Tuning a minibinder against a DinB superfamily protein

The starting design is a helical minibinder of 87 residues that sits against a DinB superfamily protein from Bacteroidota. Its second helix lies across a patch rich in aromatic side chains, while its first and fourth helices reach the neighboring loops. All structures and binding outcomes described here come from computation, and none is a laboratory measurement.

Target sequence: MENSIKGLLELLQELYVGTNTNESWVIDAKPGHGFTAAIDTINAEQASIPIVKGGSTIAAHTEHLRWSLLFAMEFYKGNRPSSDWKESWKIRQVTEEEWTKLREDLLEAYLMVRDAIEKIQDWSHEYLWKGTLALLPHAAYHLGAVKQMMLVIKEH

Starting design: SSLSSSSGSSSARRKALRDAAMAQLEERLEKKGASKHEIAAAYAGLLQMSEKQLEALLAALEASGDDDFDDVDDIFDFVEDVAEKNQ

Modelled complex:
């Protein structure tokens, strides 16, 4: 496996689930700093609080990531991707049961995408590579937003 | 020849067929206004095709004209139909 793909998969794992070591490249190396571990520390009520009037919620960002990973899965299956990006933001508030399922579905979507990337041996097409590489900044962008939201919520 | 030698030769031929088919497929997709994501998805689809399926796809693309496709959906359906018929 080329260093570029290995590096991509390692950074994607760090962003979504964290590392198995005390070392990291992007997040704090302490436990609880990958996306899935971080959101496991809050309940559905906290996940449903908009930090600013008219702003988003942690549940909304979590759904957007889950939706986007499944969009990527259709892409890896060779299916024409959806153009209805607005559907990824349709959730703003969740019940306790919905929050539990959403967190589980996010982890499962990440694992599906990881496995799909691992199976690809020919990365010579520019758009396949760039589309996959974009998963890193997309995950980091939403992790950063959610971590700031969590700081505000947990101080109150 | 050995299974290893045959398998390695088959893998290289499959990639050559895939690259040739993709060159023609991408041209048609671009003419119909396909996004970069749609072009990438088409390529991901070809990664899953066997040598037999890729041979059939390349032959079908060489036989087709630009007017044979109305839009991007028609092109995706065309590829799927070829793949199904050549499993």
């Amino acid at each position: 496996m080329e260093n570029s793909i290995k590096g991509l998969l390692e950074l994607l794992q760090e962003l979504y689930v964290g590392t198995n070591t005390n070392e990291s490249w992007v997040i704090d190396a302490k436990p609880g700093h990958g996306f899935t571990a971080a959101i496991d520390t809050i309940n559905a009520e906290q996940a449903s609080i908009p930090i600013v009037k008219g702003g988003s919620t942690i549940a909304a960002h979590t759904e957007h990531l889950r939706w986007s990973l499944l969009f990527a899965m259709e892409f890896y299956k060779g299916n024409r991707p959806s153009s209805d990006w607005k559907e990824s933001w349709k959730i703003r508030q969740v019940t306790e049961e919905e929050w539990t399922k959403l967190r589980e579905d996010l982890l499962e979507a990440y694992l599906m995408v990881r496995d799909a990337i691992e199976k690809i041996q020919d990365w010579s097409h520019e758009y396949l590579w760039k589309g996959t590489l974009a998963l890193l900044p997309h995950a980091a962008y939403h992790l950063g937003a959610v971590k700031q939201m969590m700081l505000v919520i947990k101080e109150h | 020849s050995s299974l290893s030698s045959s398998s390695g030769s088959s893998s290289a031929r499959r990639k050559a067929l895939r690259d040739a088919a993709m060159a023609q497929l991408e041209e048609r997709l671009e003419k119909k206004g396909a996004s970069k994501h749609e072009i990438a998805a088409a390529y991901a689809g070809l990664l899953q095709m066997s040598e037999k399926q890729l041979e059939a796809l390349l032959a079908a693309l060489e036989a087709s004209g630009d007017d044979d496709f109305d839009d991007v959906d028609d092109i995706f359906d065309f590829v799927e139909d070829v793949a199904e018929k050549n499993q």

Binder helix 2 covers the target's Phe71, Phe75, Tyr76, Tyr127 and Leu128. Helix 1 meets the target loop carrying Asp122, Ser124 and His125, and helix 4 meets target Arg80. Every mutation is in the binder. Each variant is built on and compared with the working design, meaning the best so far, which at first is the starting design.

Problem 1. Binder Lys36, His37, Ala41 and Val72 rest against target Tyr127, Phe71, Phe75 and Arg80, respectively. What do K36F, H37M, A41L and V72E do?

Solution. Computed binding goes down sharply, and the variant is dropped. It has no reliable placement on the target, so contacts cannot show which mutation is responsible.

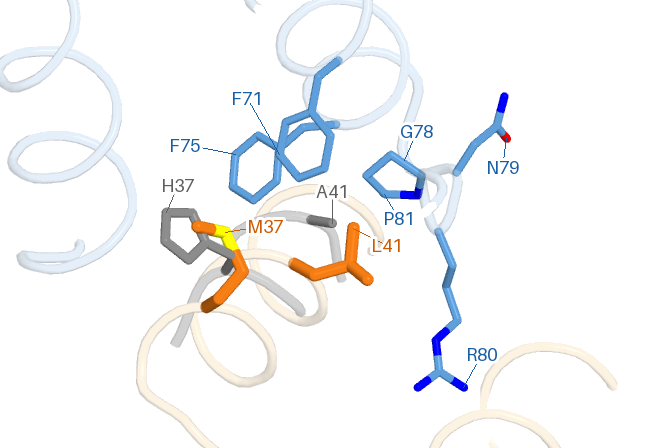
A41L and H37M are shown near target Phe71, Phe75 and Arg80, with old side chains gray, new ones orange and target residues blue. Only one of the repeated predictions is pictured each time, with dashes for its possible hydrogen bonds; some don't hold up in repeat predictions, and the text doesn't count them.

Problem 2. Binder Glu38 and Asp73 form salt bridges with target Arg80, and binder Ala44 touches target Tyr76. How does a variant with E38K, A44M and D73L fare?

Solution. The calculation strongly disfavors it. Met44 reaches target Phe75, Tyr76, Ile120 and Leu128, but Lys38 makes no lasting contact and Leu73 only grazes Arg80. Stripping that arginine of its acidic partners is a likely cost, and bulk at 44 may be another.

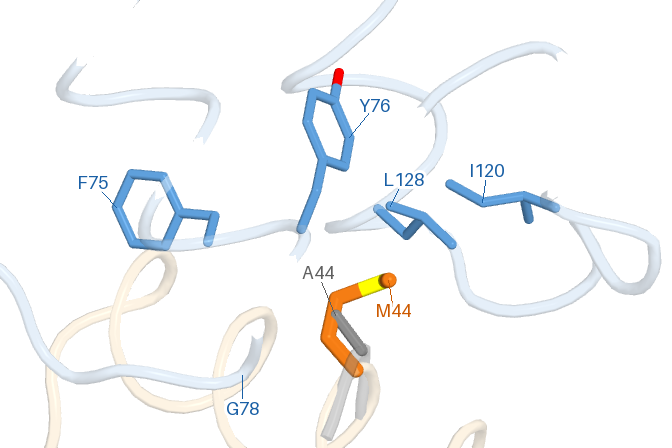
A44M is shown among target Phe75, Tyr76, Ile120 and Leu128.

Problem 3. Binder Lys15 pairs with target Asp122 and hydrogen-bonds to Ser124, while binder Met22 and Ala44 touch target His125 and Tyr76. What follows from K15T, M22Y and A44I?

Solution. These mutations are expected to hurt badly. Tyr22 hydrogen-bonds to His125 and Ile44 touches more of the aromatic patch, but Thr15 loses contact, and hydrogen bonds from binder Glu26 to His125 and binder Tyr43 to Ser124 vanish. The larger side chains may unsettle this polar network.

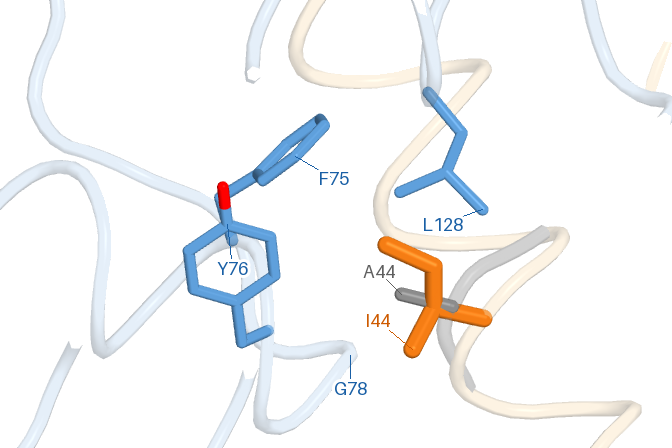
A44I is shown beside target Phe75, Tyr76, Gly78 and Leu128.

Problem 4. Binder His37 touches target Phe71. Binder Tyr43 hydrogen-bonds to target Asp122 and Ser124, and binder Gln48 to the backbone of target Tyr76 and Lys77. What is the effect of H37R, Y43V and Q48M?

Solution. Computed binding goes down. Arg37 lies against target Phe75, Val43 keeps contact with target His125 and Leu128, and Met48 only brushes the surface. Neither valine nor methionine replaces the old hydrogen bonds, which probably explains the decline.

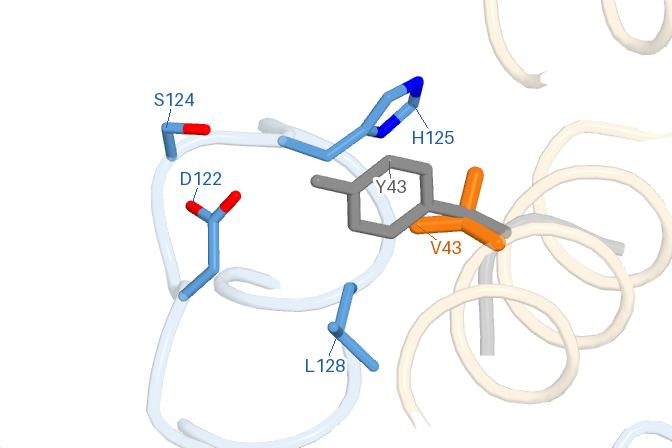
Y43V is shown with target Asp122, Ser124, His125 and Leu128.

Problem 5. Binder Asp19 sits near the like charge of target Asp122, while binder Ala44 and Gln48 both meet target Tyr76. What happens with D19K, A44Q and Q48M?

Solution. The variant is heavily disfavored by the calculation, which finds no dependable bound arrangement. Crowding a polar glutamine into the aromatic patch is one possible cause, though it is not tested alone. The starting design remains the working design.

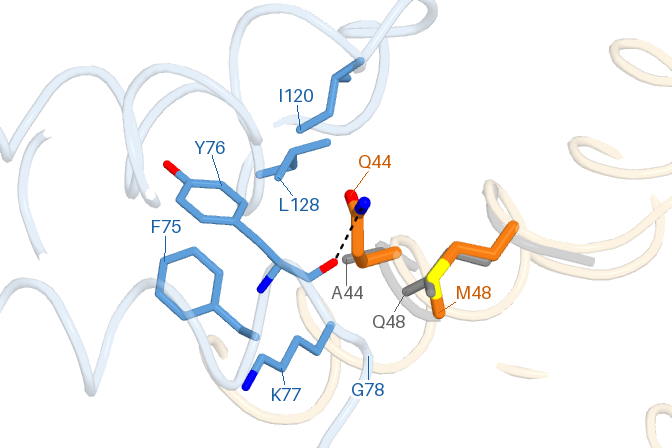
A44Q and Q48M are shown near target Phe75, Tyr76 and Lys77.

Problem 6. Binder Asp19 lies near target Asp122, binder His37 and Ala41 touch target Phe71 and Phe75, and binder Asp73 pairs with target Arg80. What do D19K, H37V, A41I and D73Q do?

Solution. Computed binding goes up, and all four mutations enter the working design. Val37 and Ile41 both meet Phe75, with Ile41 extending along target Gly78, Asn79 and Arg80. Gln73 hydrogen-bonds to Arg80. Lys19 has no steady partner, and binder Lys15 loses its salt bridge and hydrogen bond. Nonpolar cover for Phe75 and less repulsion near Asp122 may both contribute, but their shares cannot be separated.

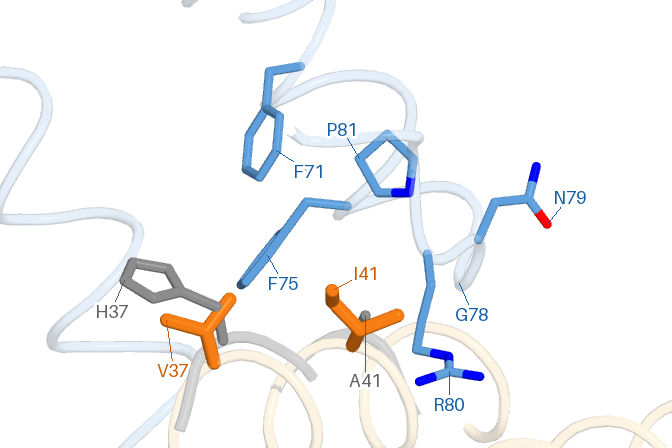
A41I and H37V are shown with target Phe71, Phe75 and Gly78 through Pro81.

Problem 7. Binder Arg18 forms a salt bridge with target Asp122, binder Glu26 hydrogen-bonds to target His125, and binder Ile41 lies on target Phe75 and the adjoining loop. How do R18Q, E26W and I41M fare?

Solution. They are expected to hurt greatly and are set aside. The complex cannot be modelled with confidence, perhaps because helix 1 gives up its polar anchors.

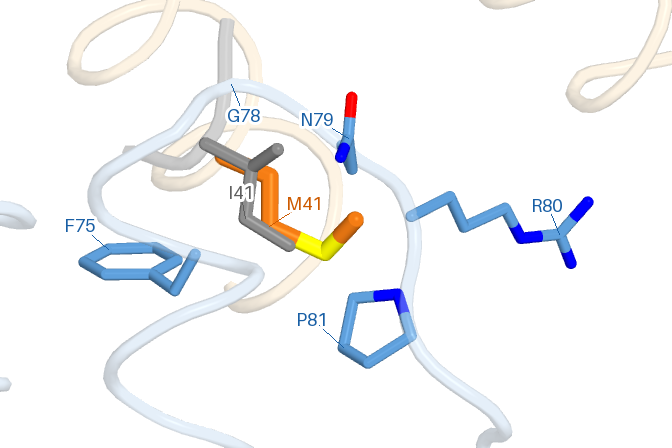
I41M is shown beside target Phe75, Asn79 and Arg80.

Problem 8. Binder Lys36 touches target Tyr127, binder Ala40 touches target Phe75 and Tyr127, and binder Gln73 hydrogen-bonds to target Arg80. What comes of K36P, A40G and Q73D?

Solution. The calculation favors this variant, which becomes the working design. Pro36 stays against Tyr127, Gly40 just skims the target, and Asp73 restores the original salt bridge. Binder Val37 also gains contact with target Phe71. Proline and glycine often destabilize helices, but here they may let helix 2 settle closer. The restored charge pair could equally account for the gain.

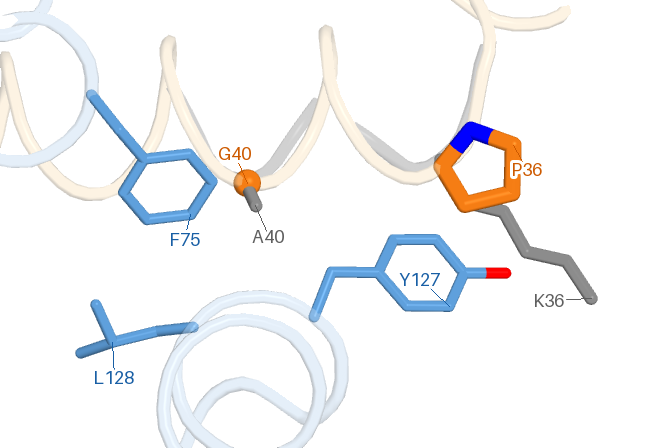
A40G and K36P are shown with target Phe75, Tyr127 and Leu128.

Problem 9. Binder Arg18 pairs with target Asp122, while binder Ile39 and Phe76 lean on target Tyr127 and Arg80. What do R18K, I39R and F76R do?

Solution. Computed binding falls steeply, and no trustworthy placement emerges. Plausibly, Arg76 repels target Arg80, and a charge at 39 is a poor substitute for nonpolar packing.

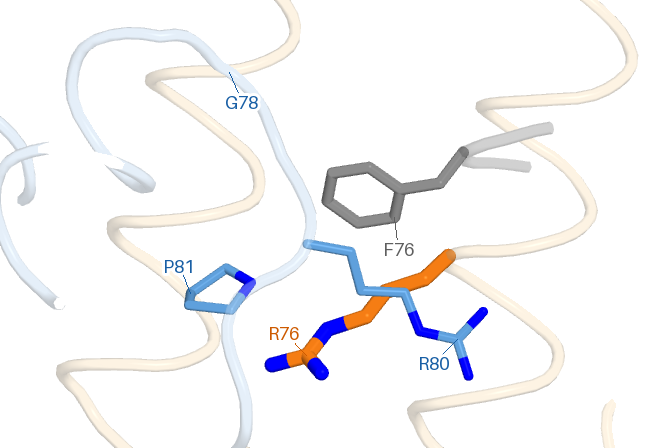
F76R is shown near target Gly78, Arg80 and Pro81.

Problem 10. Binder Arg18 and Glu38 form salt bridges with target Asp122 and Arg80, and binder Pro36 and Ile41 cover target Tyr127 and Phe75. What follows from R18Y, P36W, E38H and I41D?

Solution. The set is strongly disfavored by the calculation, and the binder's position becomes uncertain. Removing charge pairs while placing an acid beside Phe75 probably harms both the polar and nonpolar parts of the interface.

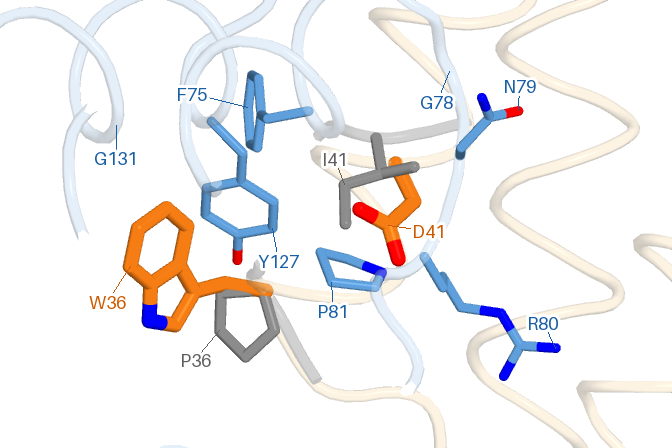
I41D and P36W are shown near target Phe75, Arg80 and Tyr127, with the variant laid onto the earlier design's pose.

Problem 11. Binder Ser6, in a loop, has no steady target contact. Binder Ile39 rests on target Tyr127, and binder Gly40 skims target Phe75, Tyr127 and Leu128. What happens with S6F, I39Y and G40N?

Solution. Computed binding drops a long way, with no credible bound structure. There may be too little room for asparagine where helix 2 passes over the aromatic rings.

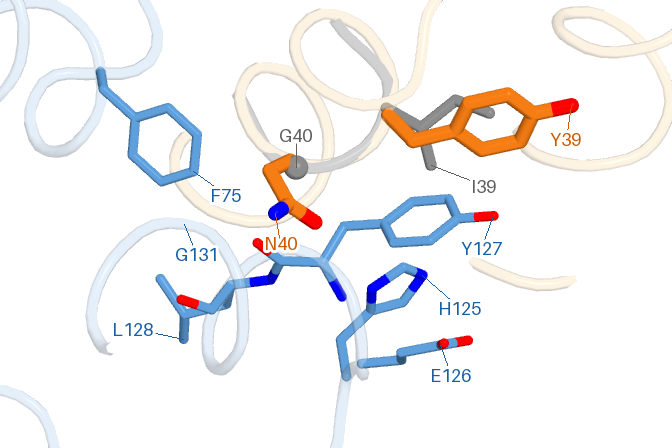
G40N and I39Y are overlaid on the earlier design's pose, near target Phe75, Tyr127 and Leu128.

Problem 12. Binder Ser6 has no regular partner, binder Ile39 meets target Tyr127, and binder Ile41 meets target Phe75 and the adjoining loop. How do S6N, I39K and I41Y fare?

Solution. They are expected to hurt severely. No reliable complex is available to inspect, but trading compact nonpolar side chains for a charge and a large ring may spoil the fit of helix 2.

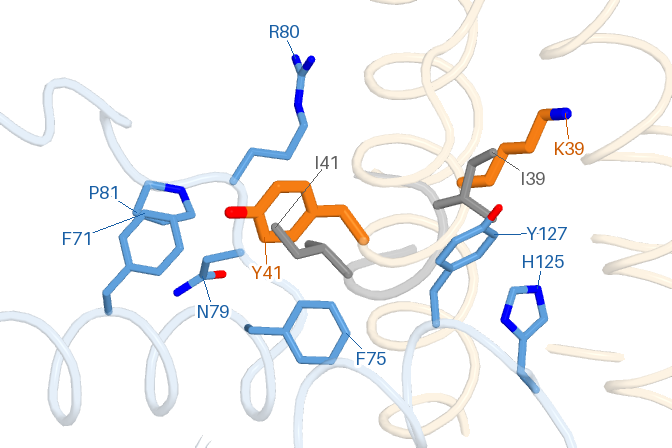
I41Y and I39K are shown with target Phe75, Arg80 and Tyr127.

Problem 13. Binder Ser7 makes no lasting contact, whereas binder Arg18, Tyr43 and Leu47 converge on target Asp122 through a salt bridge, hydrogen bonding and packing. What do S7L, R18N, Y43Q and L47Y do?

Solution. Computed binding goes far down. The binder shifts, with Gln43 hydrogen-bonding to target His125 and Tyr47 lying on target Lys119, Ile120 and Gln121. Leu7 and Asn18 hold nothing steadily, and helix 1 loses its contacts with Asp122 and His125. The new interactions apparently cannot replace that grip.

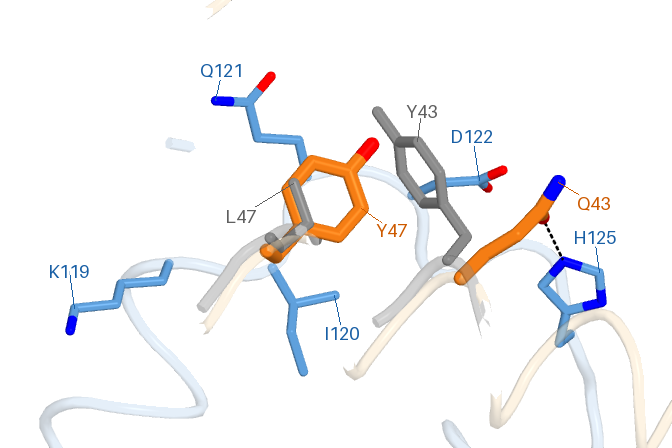
L47Y and Y43Q are shown near target Ile120, Asp122 and His125, with the old binder laid onto the new pose.

Problem 14. Binder Ser4 has no steady partner, binder Pro36 touches target Tyr127, and binder Gly40 grazes the aromatic patch. What is the effect of S4V, P36L and G40F?

Solution. The calculation heavily disfavors the variant and cannot place it with confidence. As with asparagine, a likely difficulty is that phenylalanine at 40 props the helix away from the target.

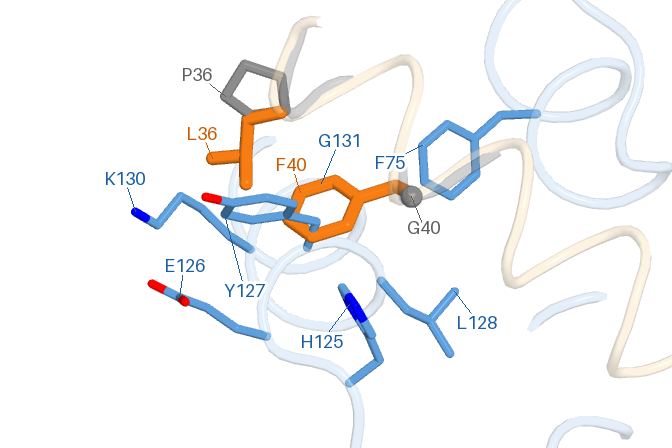
G40F and P36L are overlaid on the earlier design's pose, beside target Phe75, Tyr127 and Leu128.

Problem 15. Binder Lys15 now rests against target Asp122, binder Met22 against target His125, and binder Tyr43 hydrogen-bonds to target Asp122 and Ser124. What comes of K15M, M22T and Y43I?

Solution. The mutations are expected to hurt. Met15 loses contact, Thr22 scarcely reaches His125, and Ile43 touches only His125. As with Val43, the missing tyrosine hydrogen bonds are a likely cost, here alongside looser packing by helix 1.

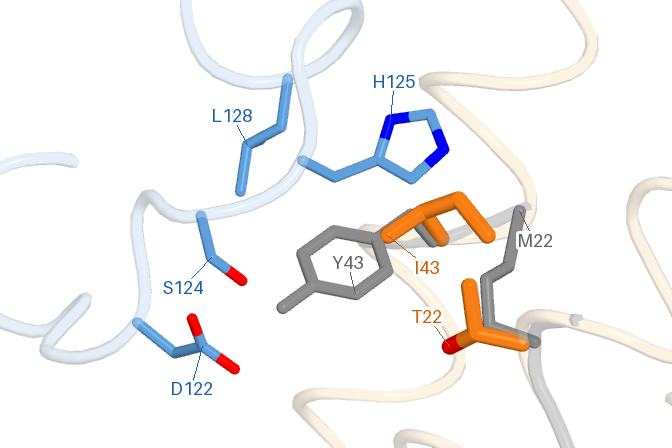
Y43I and M22T are shown with target Asp122, Ser124, His125 and Leu128.

Problem 16. Binder Ile41 spans target Phe75 and the adjoining loop, binder Ala59 in helix 3 has no steady contact, and binder Phe76 touches target Arg80. What do I41A, A59E and F76W do?

Solution. Computed binding is essentially unchanged, so the working design stays. Ala41 touches target Phe75 and Pro81, Trp76 covers target Asn79 and Arg80, and Glu59 finds no partner. Binder Val37 and Glu38 also reach Pro81. These contacts may offset the smaller side chain at 41, or isoleucine may not be essential there.

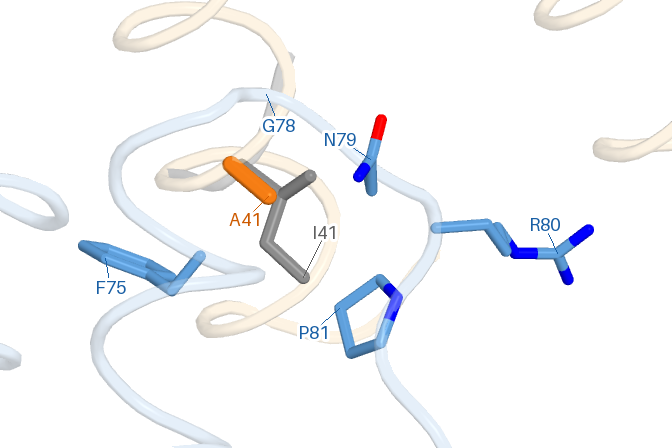
I41A is shown beside target Phe75 and Gly78 through Pro81.

Problem 17. Binder Leu3 makes no lasting contact, binder Lys15 touches target Asp122, and binder Glu26 hydrogen-bonds to target His125. How do L3W, K15H and E26L fare?

Solution. They are strongly disfavored by the calculation. His15 hydrogen-bonds to Asp122, but Trp3 and Leu26 have no steady partners, and binder Arg18 loses its packing against Asp122. Losing the Glu26 hydrogen bond may matter, though the contacts do not fully explain so large a drop.

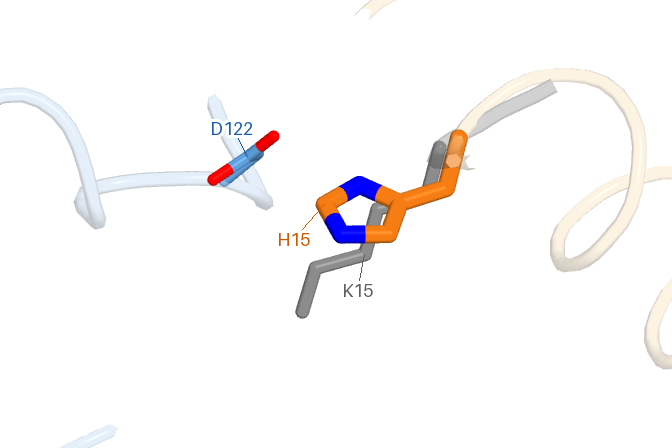
K15H is shown next to target Asp122.

The best design overall is variant 8, whose predicted binding is far better than that of the start and whose interface is modelled with confidence. It carries D19K, K36P, H37V, A40G and A41I, with position 73 back at aspartate.

Final design: SSLSSSSGSSSARRKALRKAAMAQLEERLEKKGASPVEIGIAYAGLLQMSEKQLEALLAALEASGDDDFDDVDDIFDFVEDVAEKNQ

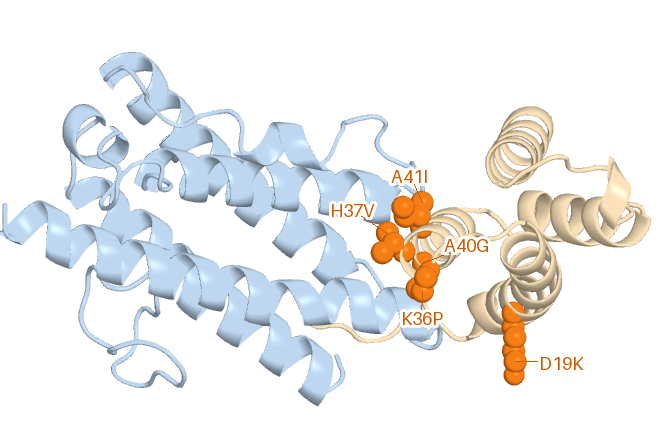
The whole final complex is shown with the target pale blue, the binder pale orange and the side chains that differ from the start as orange spheres.

Because every variant combines mutations, the preferences of single positions are inferences. The predictions favor a compact, nonpolar face on binder helix 2: Pro36 and Ile39 against target Tyr127, Val37 against target Phe71 and Phe75, and isoleucine or alanine at 41. They favor very small residues at binder positions 40 and 44, with glycine and alanine in the best design.

Around that core, the predictions favor matched partners for the target's loops. Binder Arg18 and Tyr43 hold target Asp122, binder Met22 and Glu26 meet target His125, and binder Gln48 hydrogen-bonds to the target backbone. Target Arg80 is best served by acids at binder positions 38 and 73 and an aromatic ring at 76. The predictions argue against bulk at 40 or 44, charge at 39 or 41, positive residues facing Arg80, and trading the hydrogen-bonding side chains at 26, 43 and 48 for nonpolar ones.